# An antibody Fv against a DUF1127 protein

Our target was a small DUF1127 domain-containing protein from Rhodobacterales. The site lay mostly toward its C-terminus, where helical surface runs into a short hydrophobic tail.

Target sequence: MATVSSHVSAPAGIFAKLSAFFHSVSVALVAYMERRTRADQIAALQAKSDEELAKMGVNRDNIPAYVFRDLFYV

Starting heavy and light variable domains: VH: EVKLEESGGGLVQPGGSMKLSCVASGITFSDLQVSWVRQSPEKGLEWVAEIGMEEYGYATHYAASVKGRFTISRDDSKSSVYLQMNNLRPEDTGIYYCTTLIIDGELKNYWGQGTSLTVSS VL: DIVLTQSPASLAVSLGQRATISCRASESVVKEGIDLLNWFQQRPGQPPKLLIYAASNLASGVPARFSGSGSGTDFSLNIHPMEEDDTAMYFCQQTTKHPKTFGGGTKLEIK

Backbone model:
């Protein structure tokens, strides 16, 4: 939008900017999570109760396999 | 238990279109990454496409031979994955399987029975 | 693309003996310190079944007479002792890089 200050459609531009900002933040969070070490992910699951792990379909003996599961998909 | 079932295959002319379906039962579908793998006598097993689970933002990947022609999608409310195949070629002929992997105390791999696609004049 | 070359293309083994199938990759299949090389069994008229993941780990429900070994680019599947139900096609697969690729297969039969 070349002259936002002179055009009533600028309100639509504000919503687009807010949406783009929230999308950018979401992308950054995903990138951060991808850079999180396997060790941090393992530790986070190890800190969960057996009940919490069971709700996820994970048992404590398989936490490493669960954390690395993205590498094993066919 | 967990079961995958493909459907939608058949006979189609070159340049035609076909949509395959894969329905999962016995599991929370949003936790699954699903791949399509095809098989022919000439080329053996060939990975075709994949769609990630919700945790991975439903990311998709395609083999170079099908990119731009095939579209993988999913509908978690129907526990289904789809493969829309456009501009089909004779080399797309084969048996199409959907497959997934679950870590549930052990690493478990599931495949459907396959659906046959023939692209011929 | 990582090319996987299996050998032999066909193998006949007597009951109770050892069957060995080889898979060689055109480049390393190691990612994050893991050899991402799988082995599948396919009996006639059936879909593939995962036997071994990450080079040497048994998948759920797979008997211990199946074993995998190797690293980097050279891998083997061993079946000992050979049983009648082991007559099948066997495929290796790498998941290290897209596109994920399979070997050409090895037909294993009872001698």
């Amino acid at each position: 939008m070349a002259t936002v200050s002179s055009h009533v459609s600028a309100p639509a531009g504000i919503f687009a900017k807010l949406s783009a900002f929230f999308h950018s933040v979401s992308v950054a969070l995903v990138a951060y999570m991808e850079r999180r070490t396997r060790a941090d992910q393992i530790a986070a699951l190890q800190a969960k109760s057996d009940e919490e792990l069971a709700k996820m379909g994970v048992n404590r003996d398989n936490i490493p396999a669960y954390v690395f599961r993205d590498l094993f998909y066919v | 238990e967990v079961k995958l079932e493909e459907s939608g295959g058949g006979l189609v002319q070159p340049g035609g279109s076909m949509k395959l379906s894969c329905v999962a039962s016995g599991i929370t579908f949003s936790d699954l990454q699903v791949s399509w793998v095809r098989q022919s006598p000439e080329k053996g097993l060939e990975w075709v496409a994949e769609i990630g689970m919700e945790e991975y933002g439903y990311a998709t990947h395609y083999a170079a031979s099908v990119k731009g022609r095939f579209t993988i999608s999913r509908d978690d409310s129907k526990s289904s994955v789809y493969l829309q195949m456009n501009n089909l070629r004779p080399e797309d002929t084969g048996i199409y399987y959907c497959t997934t992997l679950i870590i549930d105390g052990e690493l478990k791999n599931y495949w459907g029975q396959g659906t046959s696609l023939t692209v011929s004049s | 693309d990582i090319v996987l070359t299996q050998s032999p293309a066909s193998l006949a083994v007597s009951l109770g003996q050892r069957a060995t199938i080889s898979c060689r990759a055109s480049e390393s299949v190691v990612k994050e310190g893991i050899d991402l090389l799988n082995w599948f069994q396919q009996r006639p008229g059936q879909p593939p079944k995962l036997l071994i993941y990450a080079a040497s780990n048994l998948a759920s429900g797979v008997p211990a007479r199946f074993s995998g070994s190797g690293s980097g680019t050279d891998f083997s599947l061993n079946i000992h002792p050979m049983e009648e139900d082991d007559t099948a096609m066997y495929f290796c697969q790498q998941t290290t890089k897209h596109p994920k690729t399979f070997g050409g297969g090895t037909k294993l039969e009872i001698k």

Numbering is sequential along each chain. Every structure and binding change here was computed, not measured.

At the start, the target's L71, F72, Y73 and terminal V74 lay between the two antibody chains, while its R38 and R69 formed salt bridges with light E32 and heavy E55. Each mutant was compared with the baseline, the best design so far. Binder residues are labelled heavy or light; all others are the target's.

## Around the C-terminal tail

Heavy L101I + light L36Y + light N57K was predicted to come out behind the baseline. Heavy L101 had rested against F72 and Y73, and light L36 against L71 and F72, while light N57 had no stable contact. The mutant could not be placed reliably. Reshaping both leucines may have spoiled the fit around F72.

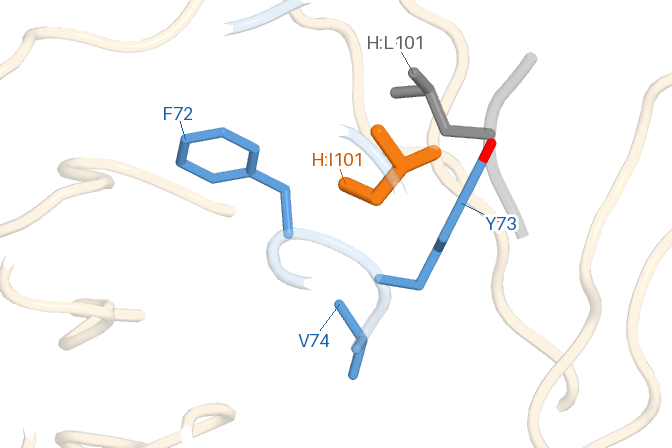
Heavy L101I beside target F72, Y73 and V74, with the old side chain gray, the new one orange and the target blue. Here and below, any dashes link polar atoms that lie close in one sampled model; some don't hold up in repeat predictions, and the text doesn't count them.

For heavy T99W + light Q93L + light K100W, the computed effect on binding was unfavorable. Heavy T99 and light Q93 had flanked V74, and light K100 had hydrogen-bonded to the Y73 backbone. The new pose was uncertain, but tryptophans plausibly crowded this pocket.

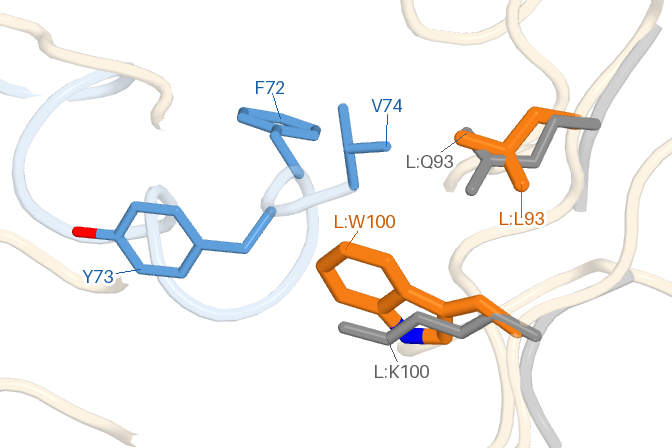
Light K100W and Q93L, overlaid on the earlier pose, near target F72, Y73 and V74.

## The polar edges

With heavy Y56E + heavy D104L + light K31R, the binder was expected to hold about as tightly as the baseline. Heavy 56 traded contact with D70 for packing and a hydrogen bond with Y73. Heavy 104 stayed peripheral, and light 31 still lay against L71.

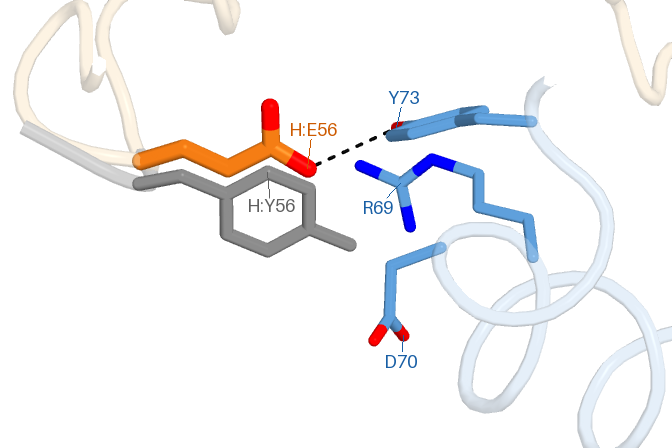
Heavy Y56E with target R69, D70 and Y73.

Heavy Q33L + heavy D104G + light E32Q came out level in the prediction. Heavy 33 kept its contact with Y73, and the glycine made a backbone-to-backbone hydrogen bond with N59. Light 32 exchanged its R38 salt bridge for hydrogen bonds to E34 and R38, while light Q93 lost V74. Gains and losses may have cancelled.

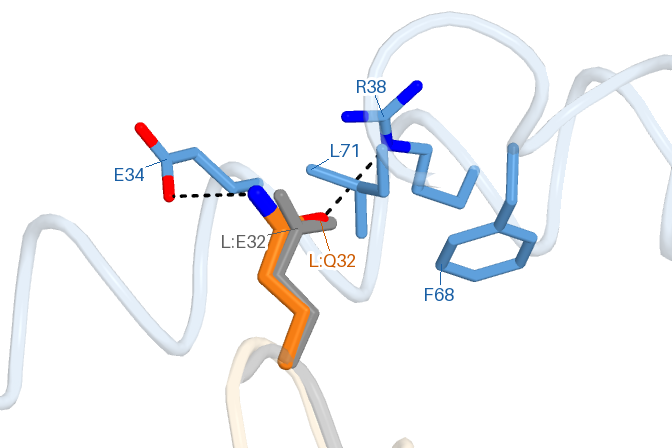
Light E32Q near target E34, R38, F68 and L71, with the old binder overlaid on the new pose.

Heavy Q33A + heavy Y56K + heavy T99E had a strongly unfavorable computed effect. These positions had supported Y73, D70 and V74, respectively, and no dependable pose emerged. Alanine offers less surface, and a glutamate near V74 could be costly to bury or be repelled by the terminal carboxylate.

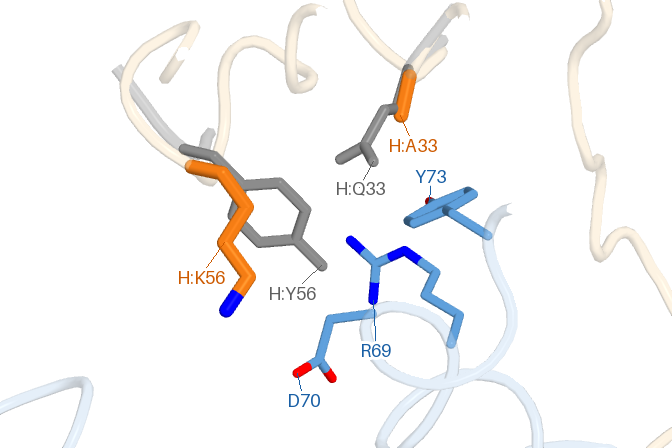
Heavy Y56K and Q33A, overlaid on the earlier pose, near target R69, D70 and Y73.

## The surface facing L71 and F72

Light L36R alone was expected to loosen the binder's grip. Leucine had nestled against L71 and F72, whereas the arginine mutant's placement was unresolved. A long, charged side chain probably suited that oily patch poorly.

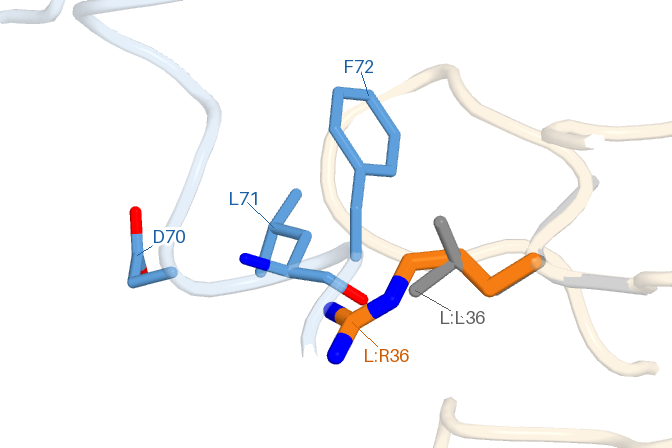
Light L36R, overlaid on the earlier pose, near target D70, L71 and F72.

Heavy E55D + heavy I103D + light L36Q was predicted to trail the baseline. It shortened the salt-bridge partner of R69, put a charge where isoleucine had covered A65, Y66 and R69, and made the neighbor of L71 and F72 polar. Any of these could have hurt, and no trustworthy pose separated them.

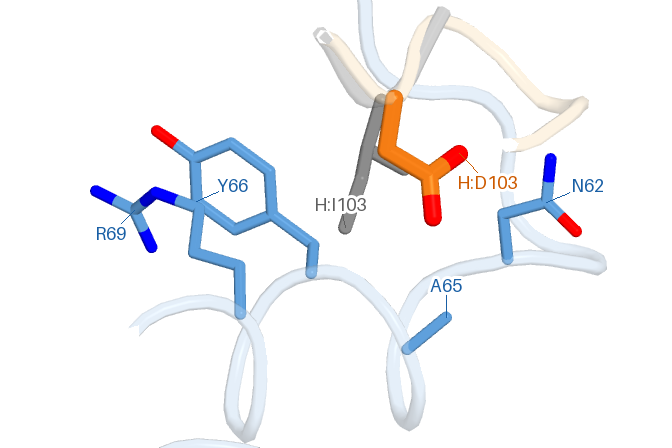
Heavy I103D, overlaid on the earlier pose, near target N62, A65, Y66 and R69.

Light Y53I was neutral for predicted binding. This framework position still met F72, although light Q93 lost contact with V74. Evidently it did not need an aromatic ring.

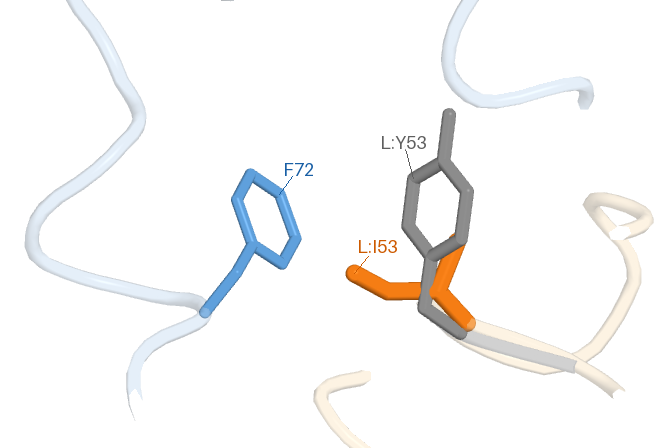
Light Y53I and target F72, with the old binder overlaid on the new pose.

With heavy E50Y + heavy L107Y + light L36M, the modelled grip was far looser. Heavy E50 had only grazed V74, heavy L107 had leaned on F72, and light L36 on L71 and F72. The pose became unreliable, perhaps because the tyrosines left the tail too little room.

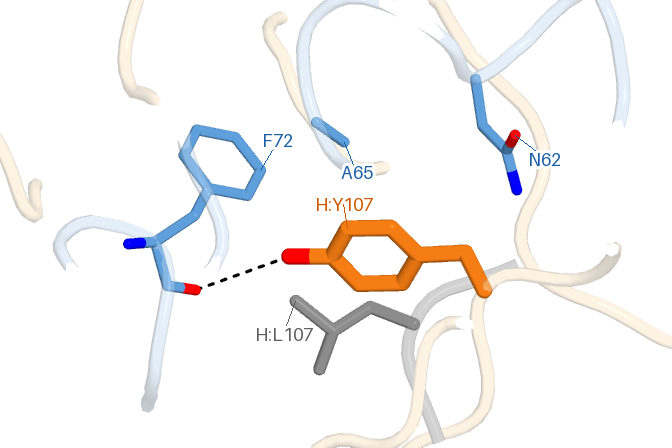
Heavy L107Y with target N62, A65 and F72.

Light Y53W was predicted to finish even with the baseline. Tryptophan met F72, as tyrosine and isoleucine had, suggesting that this spot accepted hydrophobic side chains of quite different sizes.

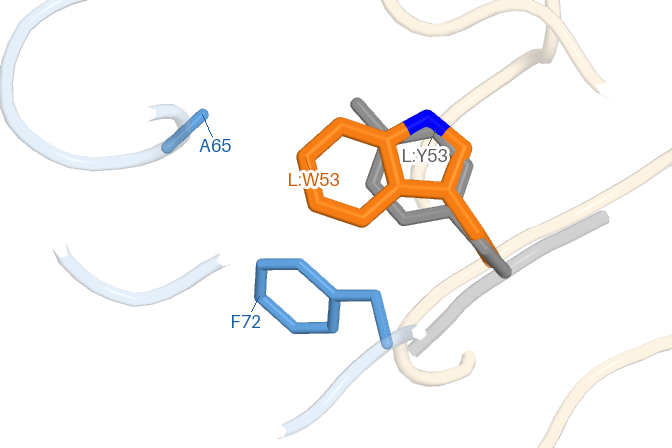
Light Y53W with target A65 and F72.

Heavy Y56V + heavy D104Y + light L36Y was computed to be unfavorable. The original residues had touched D70, brushed G57 and N62, and covered L71 and F72, respectively; the new contacts could not be established. Every mutant replacing light L36 had fallen behind, though only arginine was tried alone. The baseline was still the starting design.

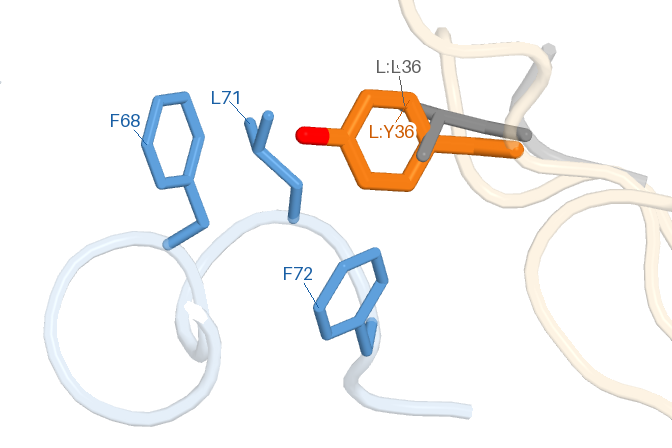
Light L36Y, overlaid on the earlier pose, near target F68, L71 and F72.

## Along CDR-H3

With heavy D104G + heavy G105R + light Y53I, the binder was expected to hold more tightly, and this became the baseline. Heavy 104, previously marginal, now hydrogen-bonded through its backbone to N62 and the N59 backbone. Heavy 105 kept its backbone bond to N62, lay against G57, and added hydrogen bonds to the A54 and G57 backbones. Light I53 still met F72, though heavy L107 let go of it.

The other mutations had appeared in neutral mutants, so the arginine was a plausible contributor: its long side chain can donate hydrogen bonds to exposed carbonyls. It was never tried alone, however, and may have needed the flexible glycine beside it.

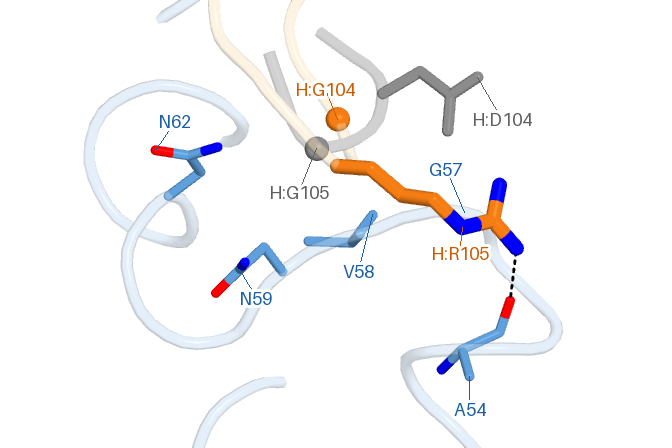
Heavy G105R and D104G with target A54, G57, V58, N59 and N62.

Heavy N109D was predicted to come out ahead and was carried forward. Asparagine had just skimmed V74, and aspartate made no lasting target contact, but heavy W111 settled against V74, as in the starting design. The benefit may have been indirect, through the base of the loop.

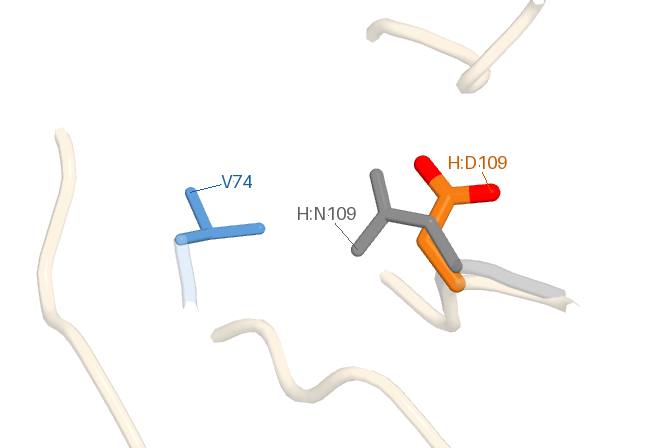
Heavy N109D and target V74.

## Around Y73 and its neighbors

Heavy M53H had a neutral computed effect. Methionine's packing against Y73 gave way to a histidine hydrogen bond with the same residue, apparently an even trade.

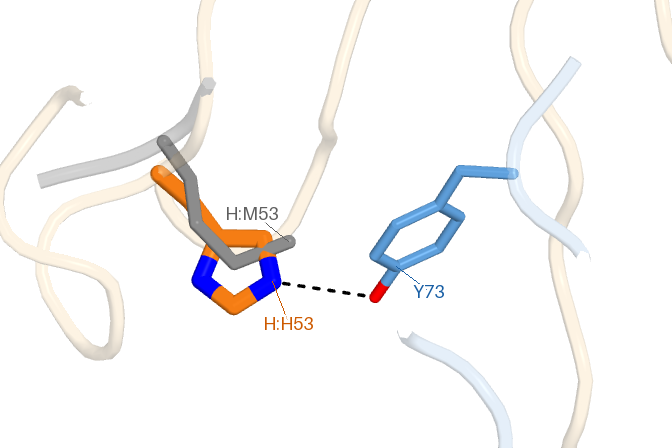
Heavy M53H and target Y73.

Heavy T28S left the expected grip about the same. Neither side chain engaged the target consistently, as might be expected outside the interface.

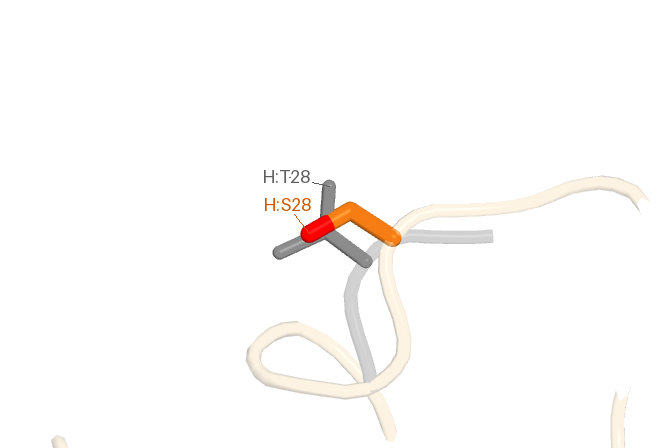
Heavy T28S, with no target residue close enough to show.

Heavy S35Q + heavy L101F + light K100R fell behind in the prediction. Heavy 35 lost its hydrogen bond to the V74 backbone, and light 100 its bond to the Y73 backbone. Heavy F101 still met F72 but held Y73 through a backbone hydrogen bond instead of packing. Heavy T99 and W111 lost V74, and light I34 lost F72. New contacts from heavy Q33, Y56 and I103 apparently could not compensate; the larger residues may have displaced the tail.

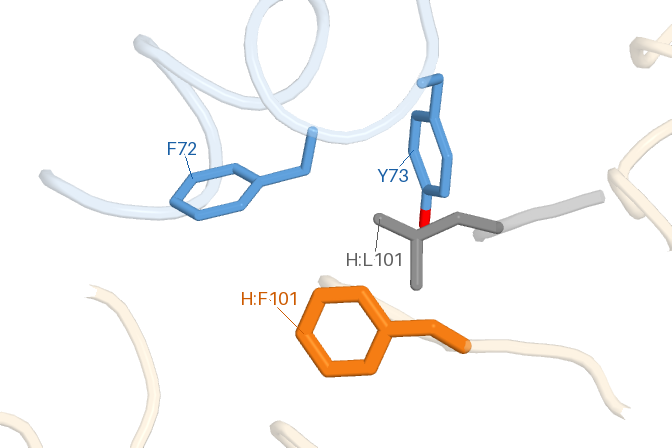
Heavy L101F with target F72 and Y73.

Heavy L107Q + light I34F + light K100S was strongly unfavorable for computed binding. Heavy 107 remained marginal, and light F34 added L71 to its contacts with F68 and F72. Serine, probably too short, lost the Y73 backbone bond. Heavy I103 shifted from Y66 to F72, heavy G104 lost its N59 bond, and heavy W111 left V74. The disruption was widespread and could not be assigned to one mutation.

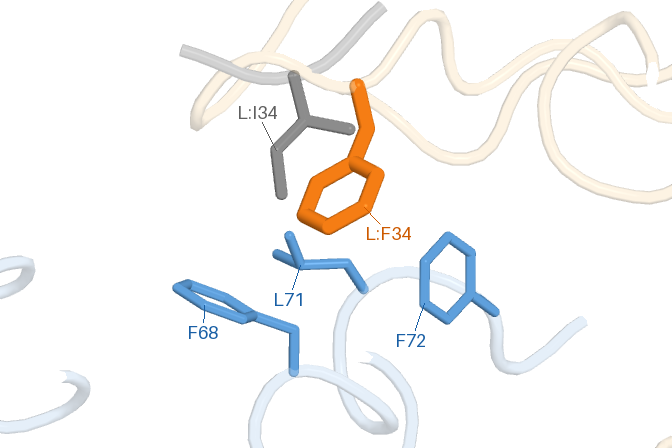
Light I34F with target F68, L71 and F72.

With heavy M53H + heavy Y56Q + light D35N, the modelled grip tightened, and the mutations were kept. Heavy 53 and 56, previously against Y73 and D70, now made only glancing contact, and light 35 had no stable contact before or after. The contacts did not explain the gain.

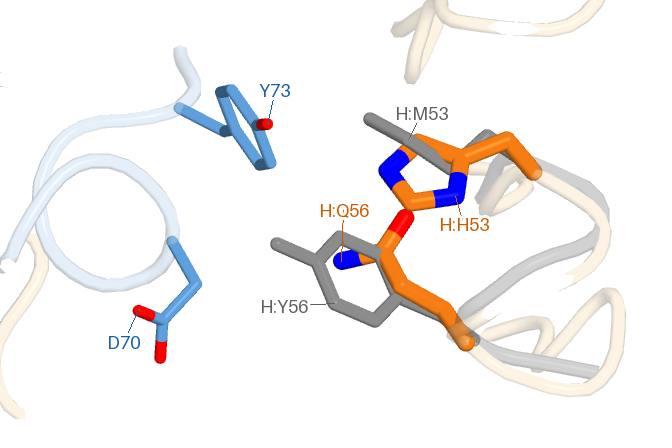
Heavy Y56Q and M53H with target D70 and Y73.

## What the target wants

That last mutant was the best overall, predicted to bind far better than the start, with a confidently modelled interface. It carried heavy M53H + Y56Q + D104G + G105R + N109D and light D35N + Y53I.

Final sequences: VH: EVKLEESGGGLVQPGGSMKLSCVASGITFSDLQVSWVRQSPEKGLEWVAEIGHEEQGYATHYAASVKGRFTISRDDSKSSVYLQMNNLRPEDTGIYYCTTLIIGRELKDYWGQGTSLTVSS VL: DIVLTQSPASLAVSLGQRATISCRASESVVKEGINLLNWFQQRPGQPPKLLIIAASNLASGVPARFSGSGSGTDFSLNIHPMEEDDTAMYFCQQTTKHPKTFGGGTKLEIK

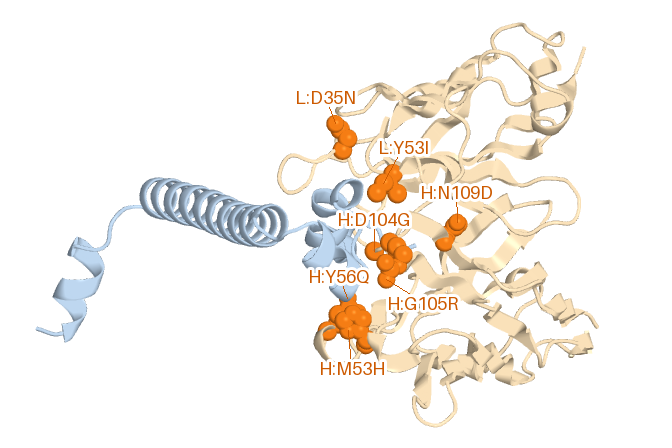
The final complex, with the target pale blue, the binder pale orange and side chains differing from the start as orange spheres.

The predictions favored a snug, largely hydrophobic cradle for the target's tail: light L36 against L71 and F72, heavy L101 against F72 and Y73, and heavy T99, heavy W111 and light F40 around V74. Heavy S35, light T95 and light K100 supplied hydrogen bonds to the tail's backbone.

Farther out, they favored hydrophobic heavy I103 on the helix, with heavy G104 and R105 bonding to the stretch from A54 to N62. Heavy D109 helped without direct contact. Light E32 retained its R38 salt bridge, despite sitting near the like-charged E34, while light 53 and heavy 53 and 56 tolerated variety.

They argued against a charge at light 36 and, less directly because those mutations came in groups, against replacing light K100 or adding bulk or acidic side chains inside the pocket for V74.